# Nanobody recognition of a DnaD domain-containing protein

The nanobody in this study covers a patch of helices and loops on a DnaD domain-containing protein from Bacillaceae. The surface is chemically mixed, with hydrophobic side chains lying among charged and polar ones.

Target sequence: MVEAKKELSLIEYCKYATPTEVLKAATNGNVRGLDMLALRMVMARNKLPVEVVNVMIVYFFKTFANTVYDRNDLLKIYDHWLKHNVQTFVQAKQMTATDIHTILKKTDPA

Starting nanobody sequence: ELQLVESGGGLVQAGGSLTVSCAASGSISSFGLMGWSRQAPGKERELVAEILDDGSPNYADTVKGRFTISRDNAKNTLYLQMNSLKPEDTAMYYCAALSPSSGRGREYDYWGQGTQVTVSG

On the target, helices supply Gly33, Leu34, Met36, Leu37, Arg40, Arg71 and Asn72, while loops supply Asn30, Val31, Arg32, Val68, Tyr69 and Asp70. Residues are numbered sequentially along each chain, without an antibody numbering scheme, and CDR1, CDR2 and CDR3 are the nanobody's binding loops.

All structures here are models, and every statement about binding is a prediction drawn from them rather than a measurement. Each variant is made from the running best, initially the starting design, and compared with it.

## 1. Gly103→Tyr

With Gly103→Tyr in CDR3, the nanobody is predicted to bind more weakly. Neither this variant nor the starting design can be placed reliably on the target, so contacts cannot explain the difference. The starting design remains the running best.

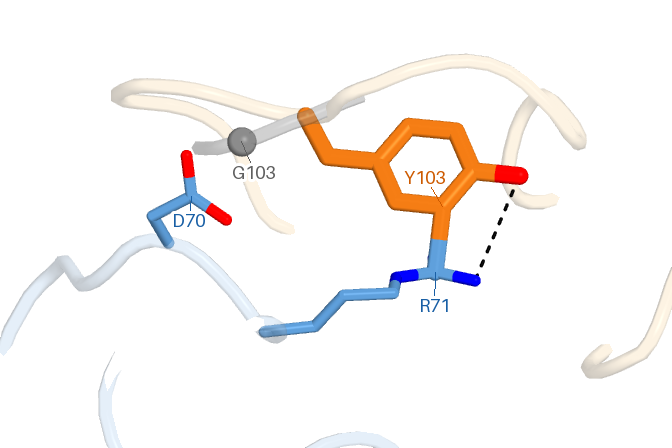
Gly103→Tyr, with the old residue in gray, the new side chain in orange and target residues Asp70 and Arg71 in blue. The close-ups each come from a single predicted structure, whose polar contacts are dashed; a bond that most other predictions lack is treated as absent in the text.

## 2. Glu50→Asp

The CDR2 change Glu50→Asp is predicted to tighten binding. The previously uncertain complex now has a well-defined arrangement, in which Asp50 forms a hydrogen bond to the backbone of target Gly33. Aspartate keeps the charge of glutamate but is one methylene shorter, which probably puts the carboxylate at a better distance from that backbone. This variant becomes the running best.

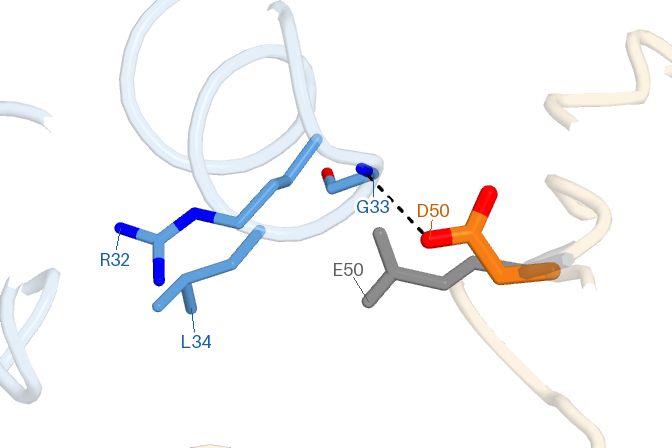
Glu50→Asp beside target residues Arg32, Gly33 and Leu34.

## 3. Leu52→Phe

Leu52→Phe, also in CDR2, gives weaker predicted binding. Leucine rests against target Gly33, Met36 and Leu37, whereas the phenylalanine variant has no dependable placement. Both side chains are hydrophobic, so the larger, flatter shape of the ring is the likely difficulty. Leu52 stays.

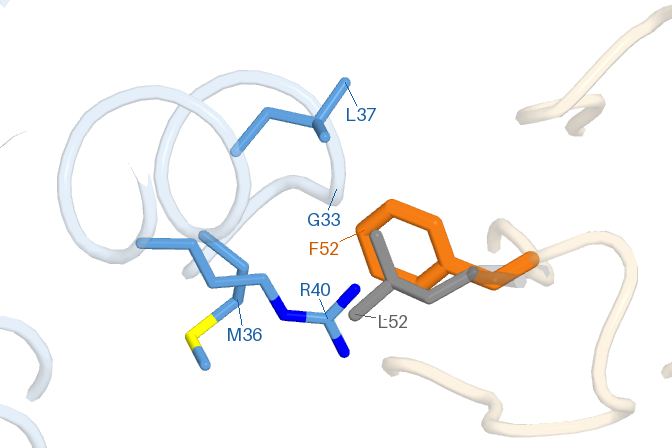
Leu52→Phe with Gly33, Met36, Leu37 and Arg40 of the target.

## 4. Leu52→Tyr

The Leu52→Tyr variant is predicted to bind far more weakly and is set aside. Leucine's fit against target Gly33, Met36 and Leu37 gives way to an uncertain complex. Tyrosine may combine the bulk of an aromatic ring with the cost of pressing a hydroxyl against a largely nonpolar patch.

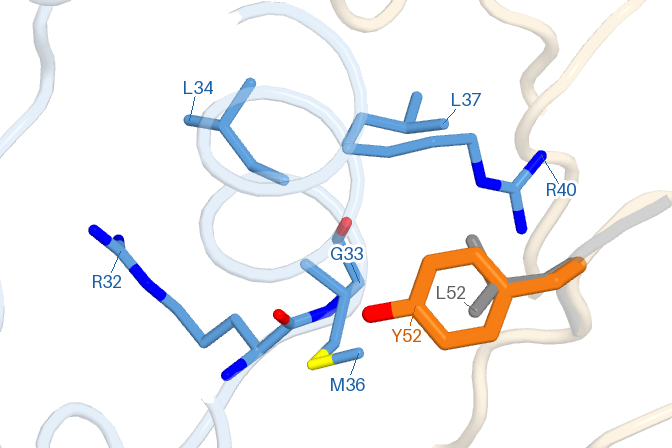
Leu52→Tyr laid onto the running best's pose, near target Gly33, Met36, Leu37 and Arg40.

## 5. Asp53→Tyr

Predicted binding falls sharply with Asp53→Tyr in CDR2. The aspartate forms a salt bridge with target Arg40, which neutral tyrosine cannot reproduce, and the variant finds no convincing position on the target. The charge pair appears to help anchor this loop, and Asp53 is retained.

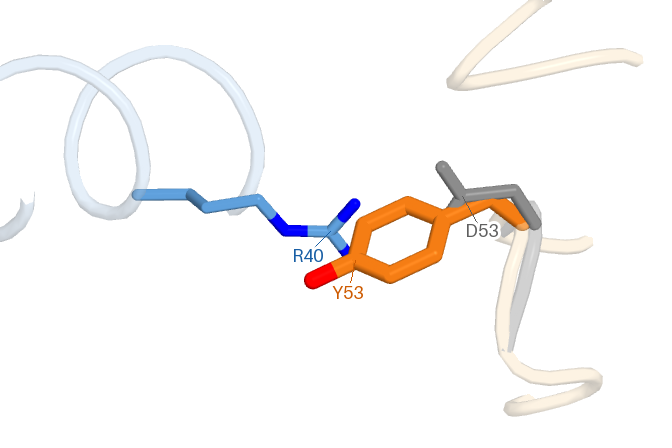
Asp53→Tyr superimposed on the running best's pose, with target Arg40.

## 6. Arg106→Ile

A nanobody carrying Arg106→Ile in CDR3 is predicted to bind more weakly. Arg106 only grazes target Tyr69, and the isoleucine variant is too uncertainly placed for contacts to be read. So slight an original contact does not explain the loss. The running best keeps its arginine.

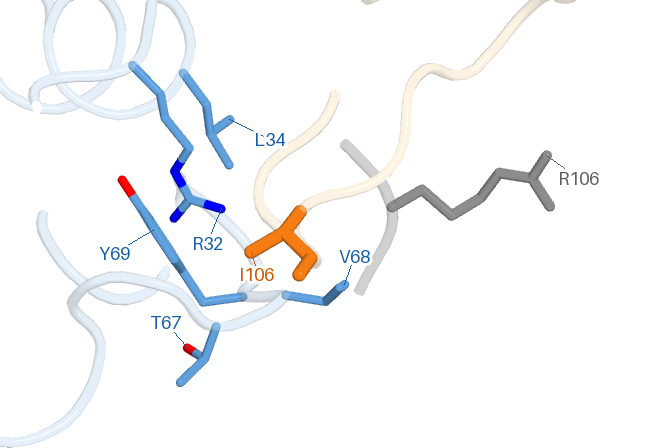
Arg106→Ile overlaid on the earlier pose, among target Arg32, Leu34, Thr67, Val68 and Tyr69.

## 7. Leu98→Phe

Near the start of CDR3, Leu98→Phe weakens predicted binding and is not kept. Leucine lies against target Arg71, but with phenylalanine the model no longer settles on a clear complex. Although aromatic rings can stack against arginine, there may be too little room for one here.

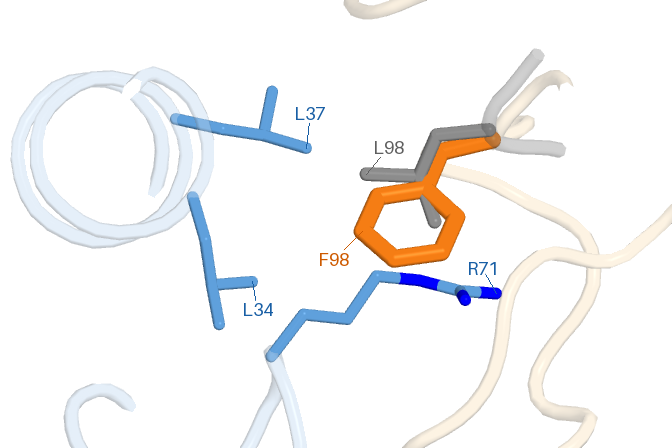
Leu98→Phe alongside target Leu34, Leu37 and Arg71.

## 8. Asn58→Asp

With Asn58→Asp in CDR2, the nanobody is predicted to bind much more weakly. Asn58 makes only glancing contact with target Val31 and Arg32, and the aspartate variant cannot be positioned with confidence. These contacts leave the size of the loss unexplained, but a nearby arginine evidently does not guarantee that an added acid will help. Asn58 remains.

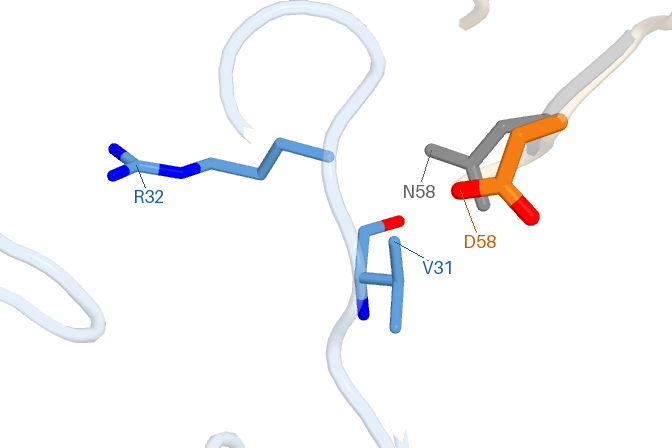
Asn58→Asp placed on the running best's pose, next to target Val31 and Arg32.

## 9. Asp50→Pro

Asp50→Pro brings a large drop in predicted binding. Proline has no side-chain group to take over aspartate's hydrogen bond to the backbone of target Gly33, and the complex becomes ill defined. Its ring may also distort the nanobody's own backbone. Of the residues tried at this position, only aspartate supports a clear arrangement, and it is kept.

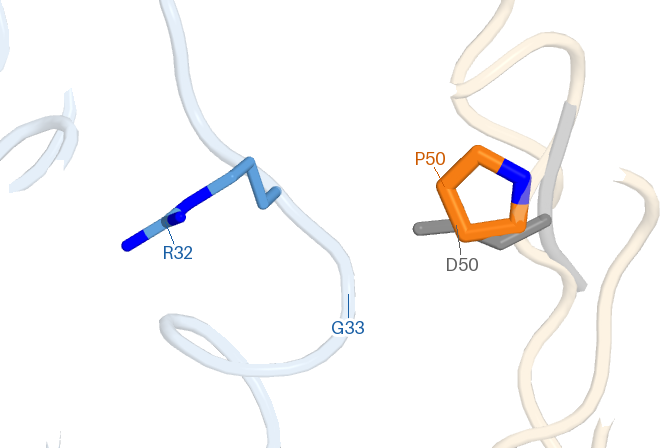
Asp50→Pro laid onto the earlier pose, with target Arg32 and Gly33.

## 10. Leu33→Met

The CDR1 variant Leu33→Met is predicted to bind more weakly. Nanobody Leu33 nestles against target Gly33 and Leu37, while methionine leaves the placement in doubt. Methionine is similarly hydrophobic but unbranched and more flexible, so it may fill this space less snugly. The change is dropped.

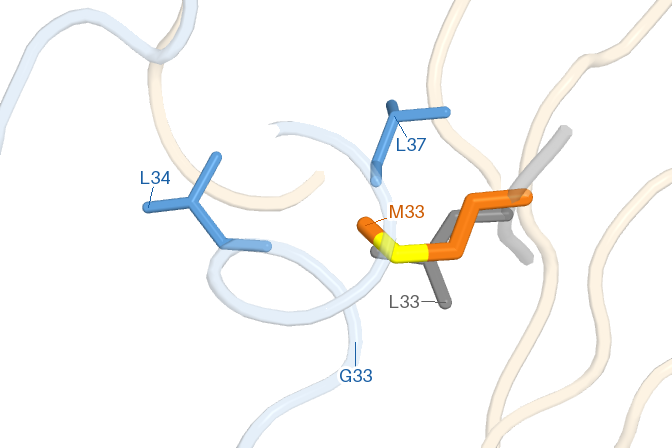
Nanobody Leu33→Met facing target Gly33, Leu34 and Leu37.

## 11. Leu52→Glu

Much weaker binding is predicted for Leu52→Glu, which is not carried forward. Leucine's contacts with target Gly33, Met36 and Leu37 are largely nonpolar, and the glutamate variant yields no reliable complex. Stripping water from a carboxylate at this spot probably costs more than nearby target Arg40 can repay.

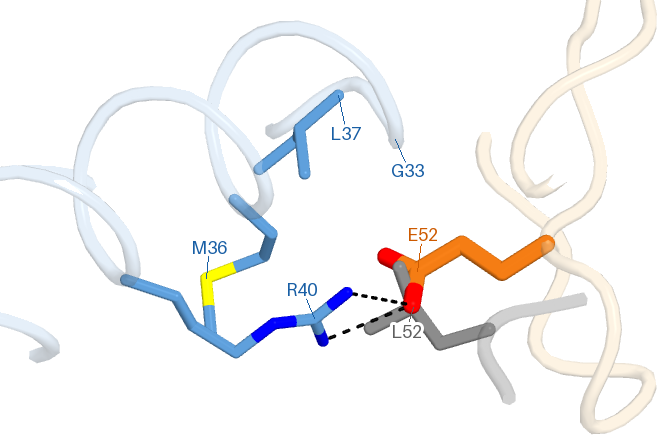
Leu52→Glu near Gly33, Met36, Leu37 and Arg40 on the target.

## 12. Leu52→Asp

The Leu52→Asp variant is predicted to bind far more weakly. Again, no trustworthy arrangement replaces leucine's fit against target Gly33, Met36 and Leu37. With both acids and both aromatics ranking below leucine, the position seems to call for a moderately sized aliphatic side chain. The running best is unchanged.

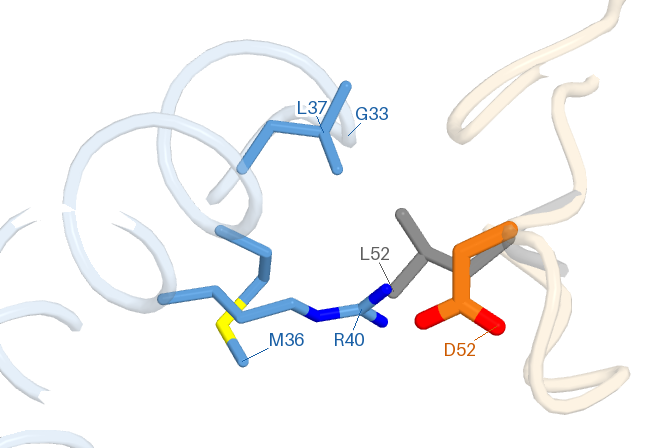
Leu52→Asp overlaid on the running best's pose, with target Gly33, Met36, Leu37 and Arg40.

## 13. Pro100→Glu

Pro100→Glu in CDR3 leaves predicted binding about the same. Proline has no persistent contact with the target, whereas glutamate lies against target Leu37 and forms a salt bridge with Arg40. The added contacts bring no clear net gain, perhaps because desolvating the charge and loosening the loop offset them. Pro100 stays in the running best.

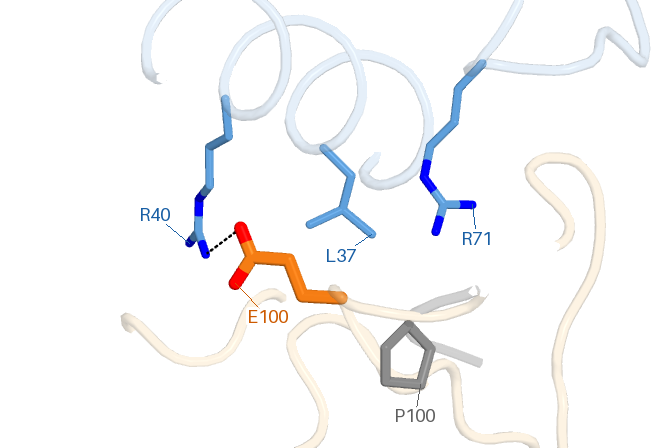
Pro100→Glu with target residues Leu37, Arg40 and Arg71.

## 14. Glu107→Arg

Reversing a CDR3 charge through Glu107→Arg greatly weakens predicted binding. Glutamate sits against target Leu34, and the arginine variant lacks a credible placement. A longer, positive side chain may be both crowded and repelled in a region that includes target Arg32 and Arg71. The change is not adopted.

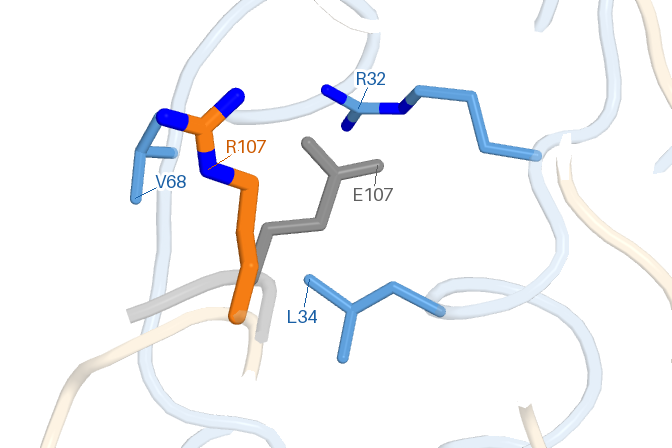
Glu107→Arg beside target Arg32, Leu34 and Val68.

## 15. Pro100→Ala

With Pro100→Ala, the nanobody is predicted to bind about as tightly as before. Alanine brushes target Arg71, where proline makes no lasting contact. The similar results for proline, glutamate and alanine suggest that the interface depends little on this side chain. The running best retains proline.

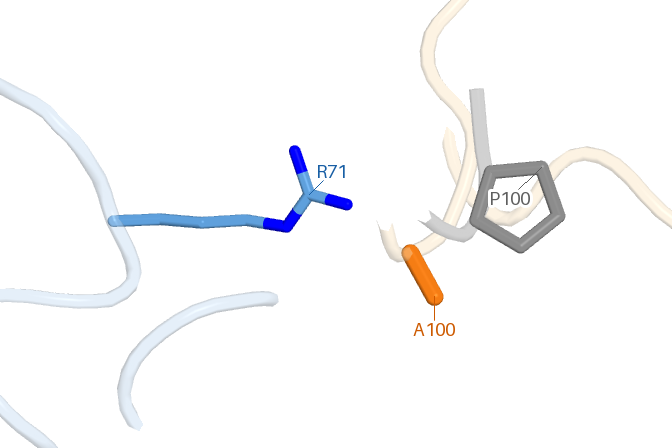
Pro100→Ala and the target's Arg71.

## 16. Leu33→Phe

Leu33→Phe in CDR1 is predicted to weaken binding severely. Leucine's close fit with target Gly33 and Leu37 is replaced by an unresolved complex. Because glycine has no side chain, the nanobody can approach the target helix closely here, and a rigid ring may hold the surfaces apart. Leucine, ranked above both methionine and phenylalanine, stays.

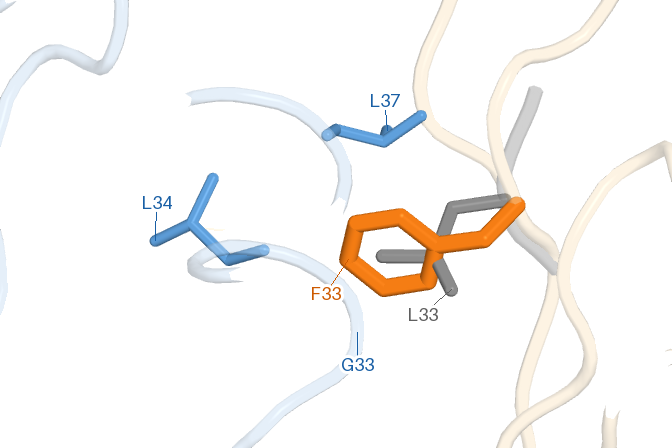
Nanobody Leu33→Phe superimposed on the earlier pose, near target Gly33, Leu34 and Leu37.

## 17. Leu98→Val

The Leu98→Val variant is predicted to bind far more tightly. Where leucine leans on target Arg71, the shorter valine meets target Leu37. Contacts also appear farther along CDR3: the backbones of Gly105 and Glu107 form hydrogen bonds to target Arg71, and Arg106 settles against target Asp70.

A plausible reading is that less bulk at position 98 lets target Arg71 engage the loop's backbone, which also fits the weaker prediction for phenylalanine. This variant, carrying Glu50→Asp/Leu98→Val, becomes the running best.

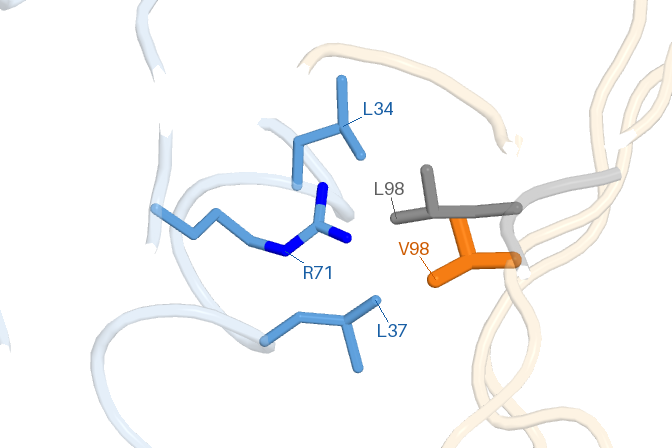
Leu98→Val among target Leu34, Leu37 and Arg71.

## 18. Asp109→Gly

Near the end of CDR3, Asp109→Gly causes a steep loss of predicted binding. Asp109 has no consistent contact with the target, yet the glycine variant cannot be placed reliably. Direct contacts do not explain this, though a flexible glycine might unsettle the shape of the loop. Asp109 is kept.

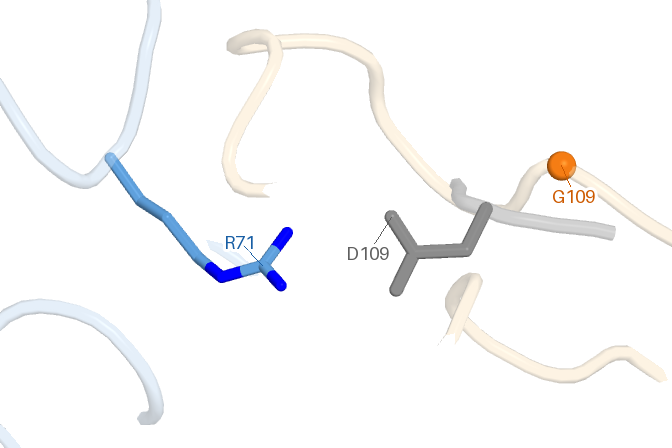
Asp109→Gly shown with target Arg71.

## 19. Glu107→Asp

Tighter binding is predicted for Glu107→Asp in CDR3. In the presence of Val98, either acid rests against target Val68 and hydrogen-bonds through its backbone to target Arg71. The new contact comes from neighboring Arg106, which now also reaches target Val68. The shorter side chain may let the loop sit closer while preserving the negative charge that Glu107→Arg reverses. The change joins the running best.

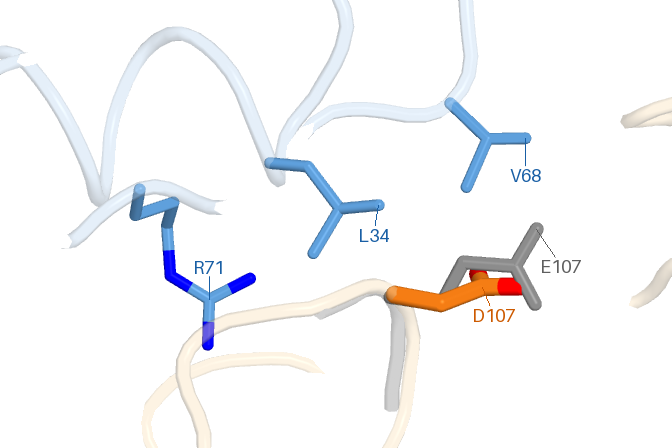
Glu107→Asp with Leu34, Val68 and Arg71 of the target.

## The best-ranked design

The best design overall carries Glu50→Asp/Leu98→Val/Glu107→Asp. It is predicted to bind far more tightly than the starting design, and its interface is modeled with confidence.

Final nanobody sequence: ELQLVESGGGLVQAGGSLTVSCAASGSISSFGLMGWSRQAPGKERELVADILDDGSPNYADTVKGRFTISRDNAKNTLYLQMNSLKPEDTAMYYCAAVSPSSGRGRDYDYWGQGTQVTVSG

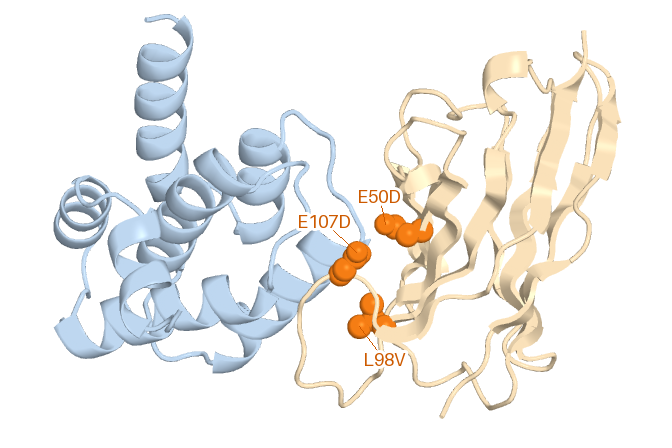
The whole final complex, with the target in pale blue, the nanobody in pale orange and the side chains changed by Glu50→Asp/Leu98→Val/Glu107→Asp as orange spheres.

## What this target wants from a binder

The predictions favor aliphatic side chains of modest size around target Leu37. Nanobody Leu33, Leu52 and Val98 all meet this residue, with Leu33 also covering target Gly33 and Leu34, and Leu52 covering Met36. Nanobody Tyr108 and framework Leu47 extend the contact to target Leu34 and Arg32, respectively, although neither is varied here.

In CDR2, they favor precisely placed acids. Asp50 bonds to the backbone of target Gly33, while Asp53 and the untested Asp54 pair with target Arg40.

In CDR3, they favor a loop that can bring its backbone to the target. The main chain of Gly103 and Arg104 bonds to target Asn72, and that of Gly105 and Asp107 to Arg71, while Arg106 lies against target Val68 and Asp70. A compact valine at 98 and a short acid at 107 appear to support this arrangement. Position 100 tolerates both alternatives tried.

The predictions argue against aromatic rings at nanobody positions 33, 52, 53, 98 and 103, methionine at 33, acids at 52 and 58, proline at 50, isoleucine at 106, arginine at 107 and glycine at 109. Little direct contact does not make a residue safe to replace. Each change they favor keeps the chemical character of a side chain and shortens it by one carbon.